# Nanobody mutations at the surface of IscX

The nanobody covered a patch of helix and loop on the Fe-S assembly protein IscX from a Rhodospirillaceae bacterium, where hydrophobic side chains lay among polar and charged ones. All structures and binding effects described here were computed, and however plausible, none was measured.

Target sequence: MDWEDYDAIGVALAETFPNANHLTISEGDLVRLVLSLPGFTGGTEPDRRALAAVSYAWIAAVEGPDDSSPYESKA

Starting nanobody (VHH, 124 residues): QVQLVESGGGLVQPGGSLRLSCAASGFTLSTYDMGWFRQDPGKEREFVAALFDFGGITAYADSVKGRFTISRDNAKNTLYLQMNNPKPEDTAVYYCARARGYGNALIPEGYDYWGQGTQVTVSS

A model of the two together, with the target as the first chain:
């Protein structure tokens, strides 16, 4: 998984860092979180378009209905 | 001189609680990503929890999510691991560590300073 896999990164961020504020994080701090994701192999210097795509994908992953459902606790 | 000194380990019963402390000296703890790891004899160190130096952001190993909480007290320059509802599987030596900076803060290779470890034993 590298910087071009922005949808997968967004989901992984939401799962790995559920208490992170996806709306207020700085670009530098976003890079630091992505570098800690399991299986991430991208470089430390993403371009701005890659960061923007990741940021939007993370917003989409967090604001989905995954943890507000009354059904999530069955397992 | 950077030093990390763990304390608070010991024997705990399943369903109880225990709080580990890591006193940091030689640096300001809140300016570094910090982690707790644990190790069984003959095995590699296993990630338990990380606290990033920004936003109060934390990450936990799946095996401890909802049971353990990493935190810090900046005035005391001390990192904590609150261990609620411990299980026999949580028996290990627990290590406090300071991250080297960029890189993966959820694996031992992301860390360059380690404490001596404190033994936690959860009775079966």
């Amino acid at each position: 998984m590298d910087w071009e896999d922005y949808d997968a990164i967004g989901v992984a961020l939401a799962e790995t860092f559920p208490n992170a504020n996806h709306l207020t994080i700085s670009e530098g701090d976003l890079v630091r979180l992505v570098l800690s994701l399991p299986g991430f192999t991208g470089g430390t210097e993403p371009d701005r378009r890659a960061l923007a795509a990741v940021s939007y994908a993370w917003i989409a992953a967090v604001e989905g209905p995954d943890d507000s459902s009354p059904y999530e606790s069955k397992a | 001189q950077v030093q990390l000194v763990e304390s608070g380990g010991g024997l705990v019963q399943p369903g109880g609680s225990l709080r580990l402390s890591c006193a940091a000296s030689g640096f300001t703890l809140s300016t570094y990503d910090m982690g707790w790891f644990r190790q069984d004899p003959g095995k590699e160190r296993e990630f338990v929890a990380a606290l990033f130096d920004f936003g109060g952001i934390t990450a936990y190993a799946d095996s401890v999510k909802g049971r353990f909480t990493i935190s810090r007290d900046n005035a005391k320059n001390t990192l904590y691991l609150q261990m609620n509802n411990p299980k026999p599987e949580d028996t290990a030596v627990y290590y406090c560590a300071r991250a080297r900076g960029y890189g993966n803060a959820l694996i031992p290779e992301g860390y360059d300073y380690w404490g001596q470890g404190t033994q936690v034993t959860v009775s079966s």

Numbering is sequential along each chain and follows no antibody scheme. Initially, the binder's CDR2 lay against target F17, N19, A20, D29, R32 and L33, and CDR3 reached target S36. Binder D33 and D53 formed salt bridges with target R32. Each variant was made from, and compared with, the working design, meaning the best so far.

## 1. N104R

With N104R in CDR3, the modelled interface improved greatly. The asparagine had rested against target S36, whereas the arginine's backbone hydrogen-bonded to S36 and to the backbone of target L35. Binder F52 also gained contact with target S36, and binder L106 with target P38. Because the new bonds used the main chain, better seating of the loop may have mattered more than charge. This variant became the working design.

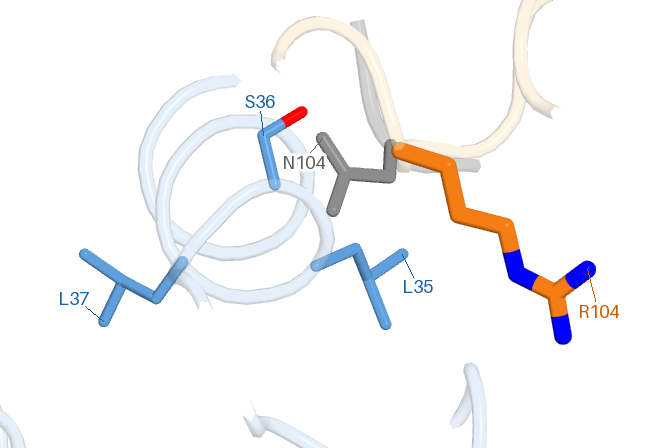
N104R with target L35, S36 and L37; in the close-ups, the old side chain is gray, the new one orange and target residues blue. Dashes in these pictures mark polar contacts in a single prediction; the text counts only contacts that most of the models share.

## 2. F52S

F52S in CDR2 sent computed binding sharply down. The phenylalanine had lain against target F17, L33 and S36, but with serine the complex could not be modelled reliably. A small polar side chain probably could not replace the ring's hydrophobic packing.

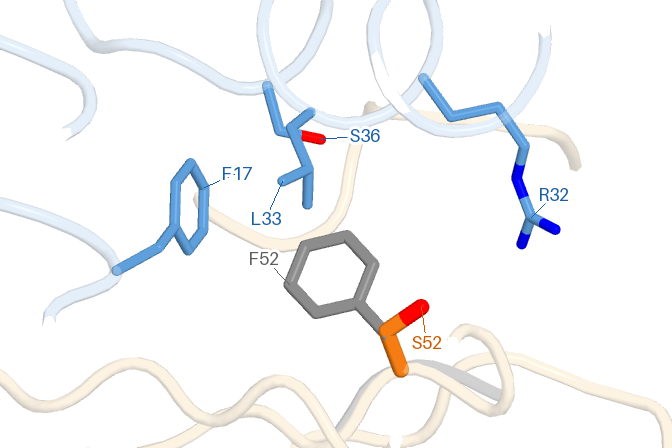
F52S laid onto the earlier design's pose, with target F17, R32, L33 and S36.

## 3. Y102I

The predicted effect of Y102I in CDR3 was negative. Tyrosine and isoleucine both only grazed target L35, so the contacts did not explain the decline.

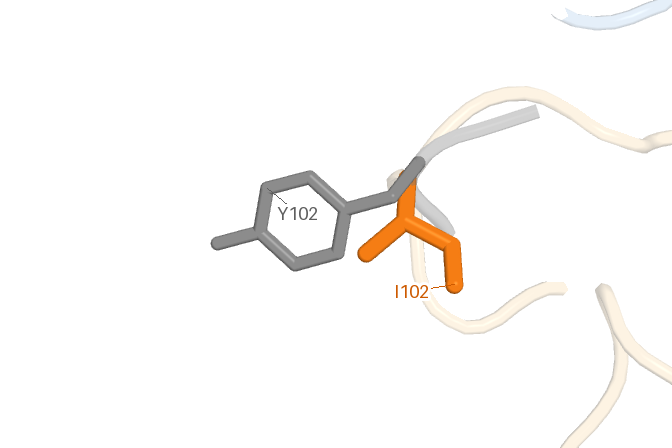
Y102I, with no target residue close enough to be drawn.

## 4. Y102M

Y102M was predicted to be damaging. The tyrosine's faint touch on target L35 gave way to no lasting contact. As neither a branched nor a flexible hydrophobic side chain matched tyrosine, its ring or hydroxyl may have supported the CDR3 loop.

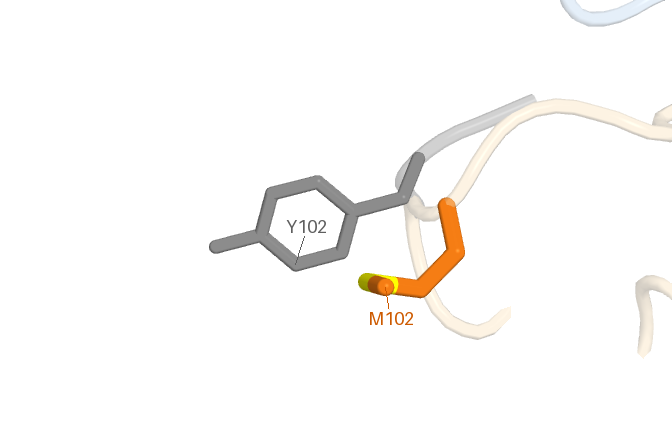
Y102M, with no target residue near enough to show.

## 5. D33V and I57V

Together, D33V in CDR1 and I57V in CDR2 raised computed binding. Position 33 lost its salt bridge to target R32 and made no persistent contact as valine. The shorter V57 stayed against target F17 and A20 but no longer reached L33, and binder L106 left target S36. These losses did not explain the gain, and neither mutation could be credited alone, although the salt bridge appeared dispensable. Both were carried forward.

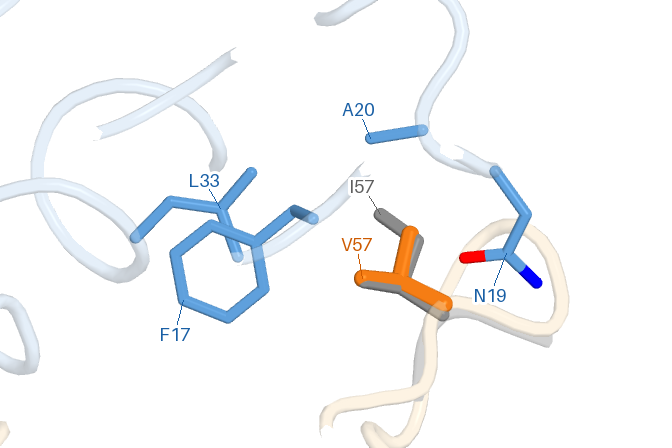
I57V with target F17, N19, A20 and L33.

## 6. F54G and T58S

The CDR2 pair F54G and T58S had a strongly negative predicted effect. F54 had covered target D29, R32 and L33, and T58 had hydrogen-bonded to target N19 through both backbone and side chain. No dependable binding arrangement emerged for the variant. Removing the ring was the larger chemical change, but this pair could not separate the two effects.

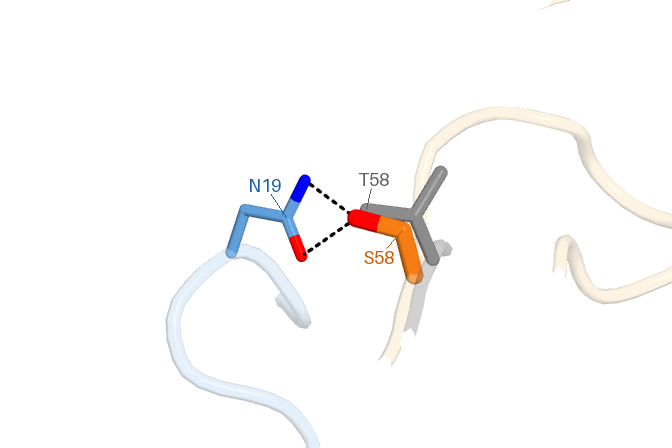
T58S with target N19.

## 7. A59P

The modelled interface deteriorated markedly with A59P in CDR2. Proline kept alanine's contact with target F17 and added T16, while binder V57 shifted from target A20 to L33. However, binder G56 and T58 both lost their backbone hydrogen bonds to target N19. The rigid proline probably distorted this stretch, at a cost that extra packing could not repay.

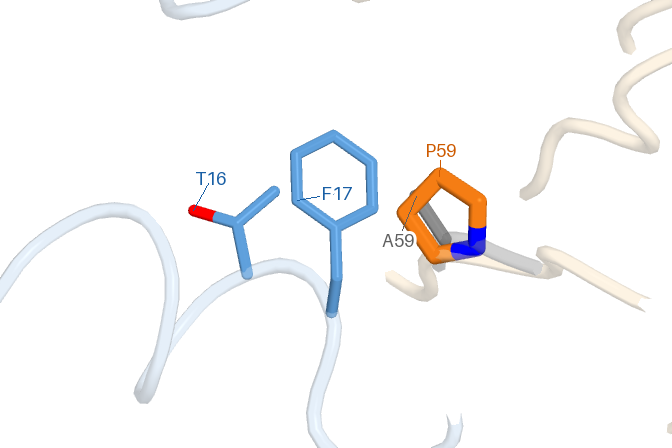
A59P with target T16 and F17.

## 8. D53S and R104N

Combining D53S in CDR2 with the reversion R104N was predicted to be highly damaging. In the working design, D53 by now had no stable target contact, and R104 only brushed target L35 and S36. The variant could not be placed on the target with confidence. The result agreed with the earlier preference for arginine, though D53 may also have helped shape CDR2.

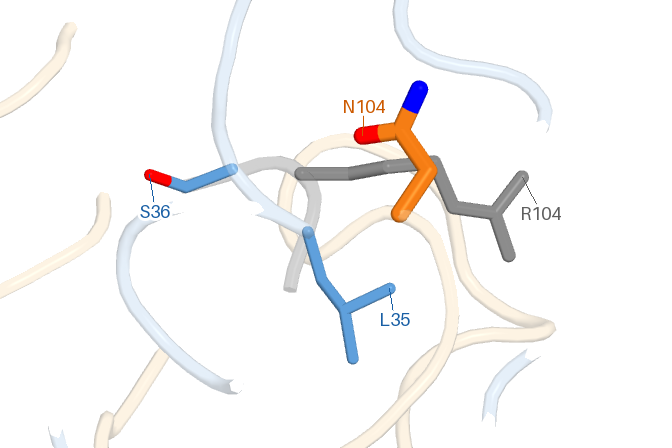
R104N with target L35 and S36.

## 9. T58V

Computed binding went down with T58V. Valine resembles threonine in shape but lacks its hydroxyl, and it only skimmed target T16, F17 and N19. The hydrogen bonds to N19 were lost, suggesting that shape alone was insufficient beside this polar residue.

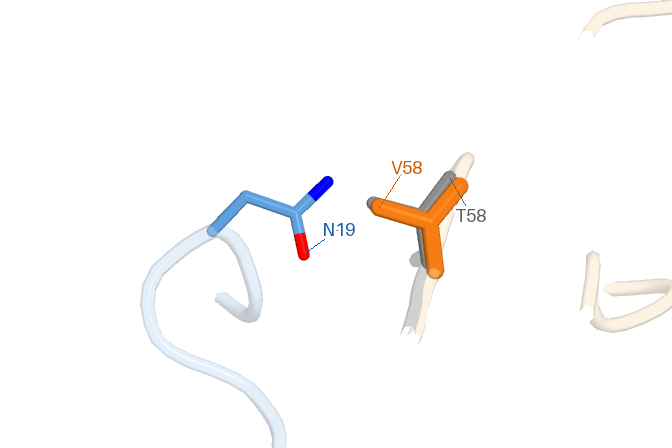
T58V with target N19.

## 10. F54I

F54I made the modelled interface deteriorate severely. Isoleucine touched the same target residues as phenylalanine, namely D29, R32 and L33, so their identity did not account for the result. A broad, flat ring may fit against the arginine and leucine better than a branched chain does.

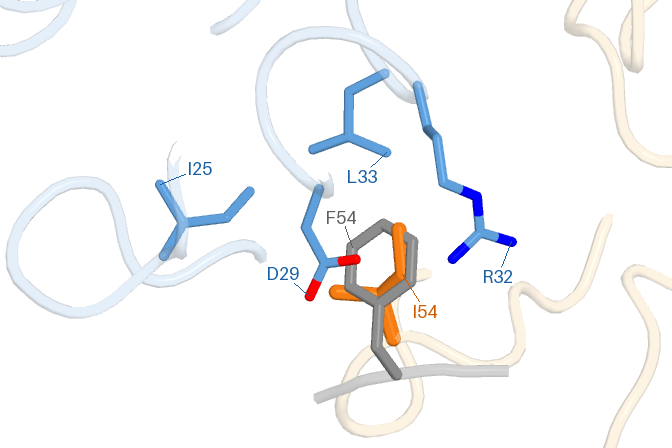
F54I with target I25, D29, R32 and L33.

## 11. G56S and T58E

For G56S with T58E, both in CDR2, the predicted effect was strongly negative. Both original residues had hydrogen-bonded to target N19. Serine held no regular contact, and glutamate lay only loosely against target T16, F17 and N19. Losing glycine's backbone freedom or introducing a long, charged side chain could each have disrupted the bonds.

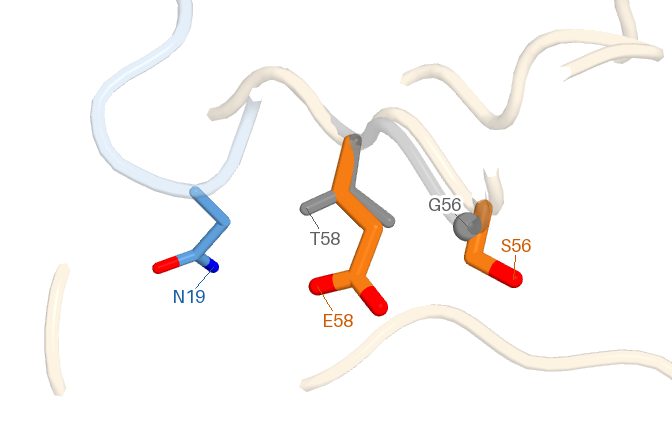
G56S and T58E with target N19.

## 12. F52T and F54Y

Computed binding fell steeply with F52T and F54Y. The two phenylalanines had jointly covered target F17, D29, R32, L33 and S36, and the variant yielded no trustworthy complex. Threonine, like serine before it, may have been too small and polar for position 52, but the effect of tyrosine at 54 remained unresolved.

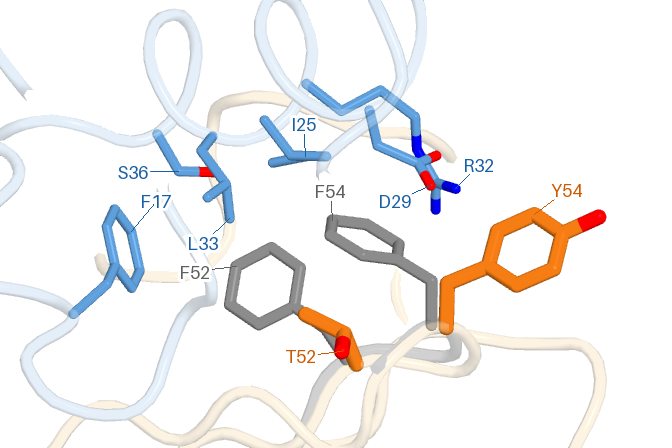
F52T and F54Y laid onto the earlier design's pose, with target F17, I25, D29, R32, L33 and S36.

## 13. G56P and V57Q

G56P with V57Q was predicted to be very damaging. Glutamine retained valine's contacts with target F17 and A20, but the backbone hydrogen bonds from binder positions 56 and 58 to target N19 disappeared. Proline restricts the backbone and lacks an amide hydrogen, making it a plausible cause, although a polar glutamine on this hydrophobic patch may have contributed.

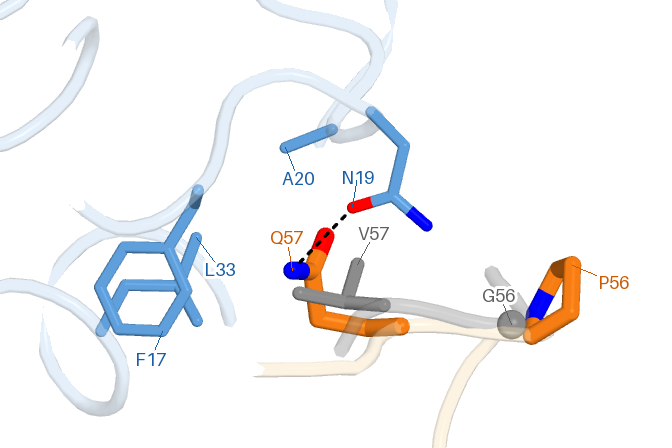
G56P and V57Q with target F17, N19, A20 and L33.

## 14. T58S

On its own, T58S lowered computed binding. Serine preserved the hydrogen bonds to target N19, so threonine's extra methyl group may have helped by orienting the hydroxyl. The decline was smaller than with F54G included, implying that loss of that ring had added to the damage.

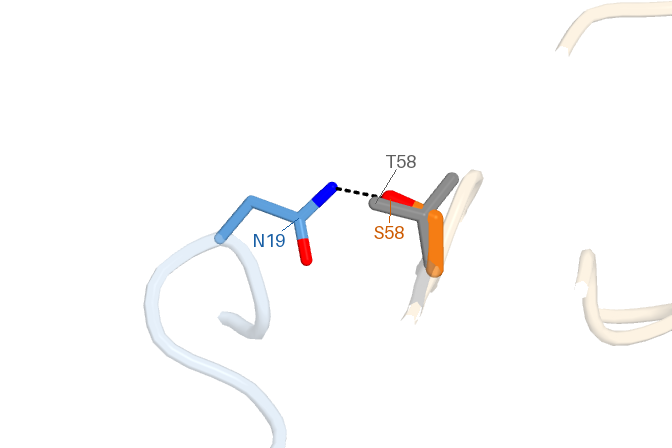
T58S beside target N19.

## 15. I107L

I107L in CDR3 was predicted to be advantageous. Neither residue made sustained contact with the target, leaving the gain without a direct explanation. Leucine's different branching may have settled the loop next to binder L106. The mutation joined the working design.

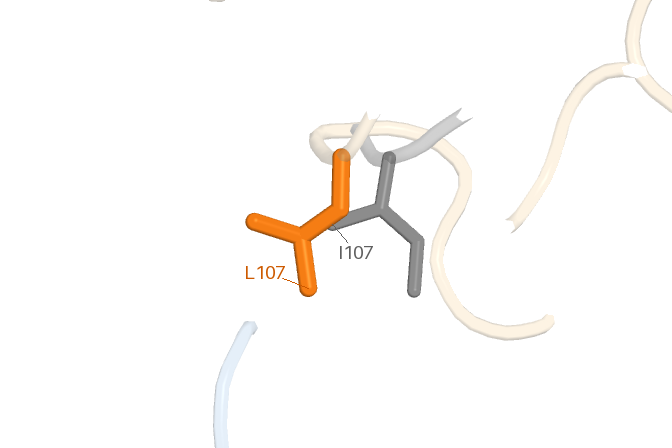
I107L, with no target residue close enough to be drawn.

## 16. T58N

With T58N, the modelled interface deteriorated sharply. Asparagine still hydrogen-bonded to target N19, so those bonds alone were not enough. Taken with valine and serine, this suggested that the position needed both threonine's hydroxyl and its compact, branched shape.

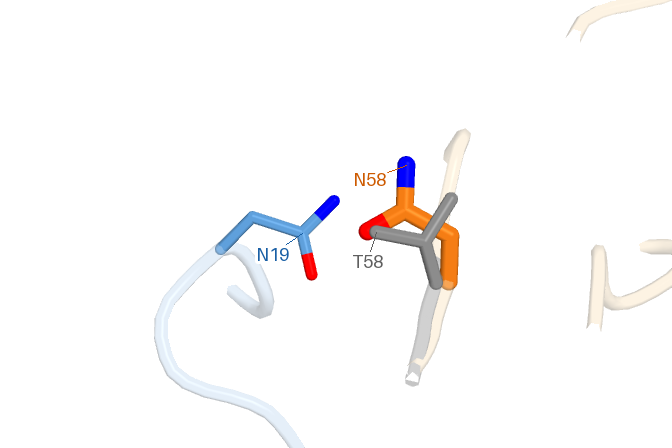
T58N with target N19.

## The best design and what the target favors

The best design carried D33V, I57V, N104R and I107L. It had a confidently modelled interface and was predicted to bind far better than the starting nanobody.

Final sequence: QVQLVESGGGLVQPGGSLRLSCAASGFTLSTYVMGWFRQDPGKEREFVAALFDFGGVTAYADSVKGRFTISRDNAKNTLYLQMNNPKPEDTAVYYCARARGYGRALLPEGYDYWGQGTQVTVSS

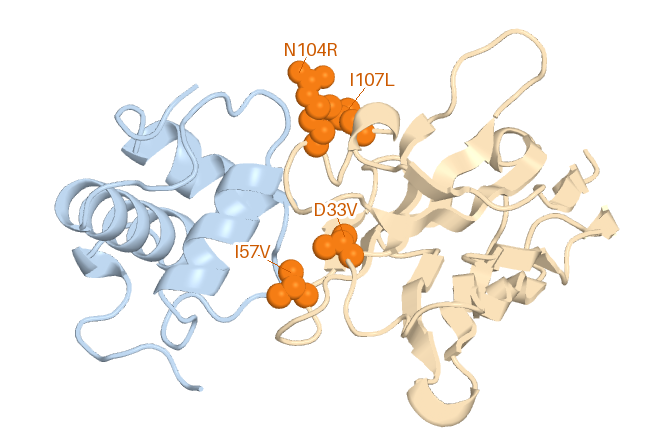
The whole final complex, with the target in pale blue, the binder in pale orange and side chains that differ from the start as orange spheres.

The predictions favored an interface carried by CDR2. Phenylalanines at binder positions 52 and 54 covered the surface around target L33, while the small hydrophobic V57 and A59 lay against target F17. Glycine at 56 and threonine at 58 supplied the hydrogen bonds to target N19. At the margins of the final model, binder Y102 rested on target R32, L106 on target P38, and framework K65 hydrogen-bonded to the backbone of target E15. In CDR3, the predictions preferred tyrosine at 102, arginine at 104 and leucine at 107, the last two perhaps through loop shape. Salt bridges to target R32 appeared unnecessary.

The predictions argued against removing either aromatic ring from CDR2, replacing T58 even conservatively, or introducing proline into the stretch that binds target N19.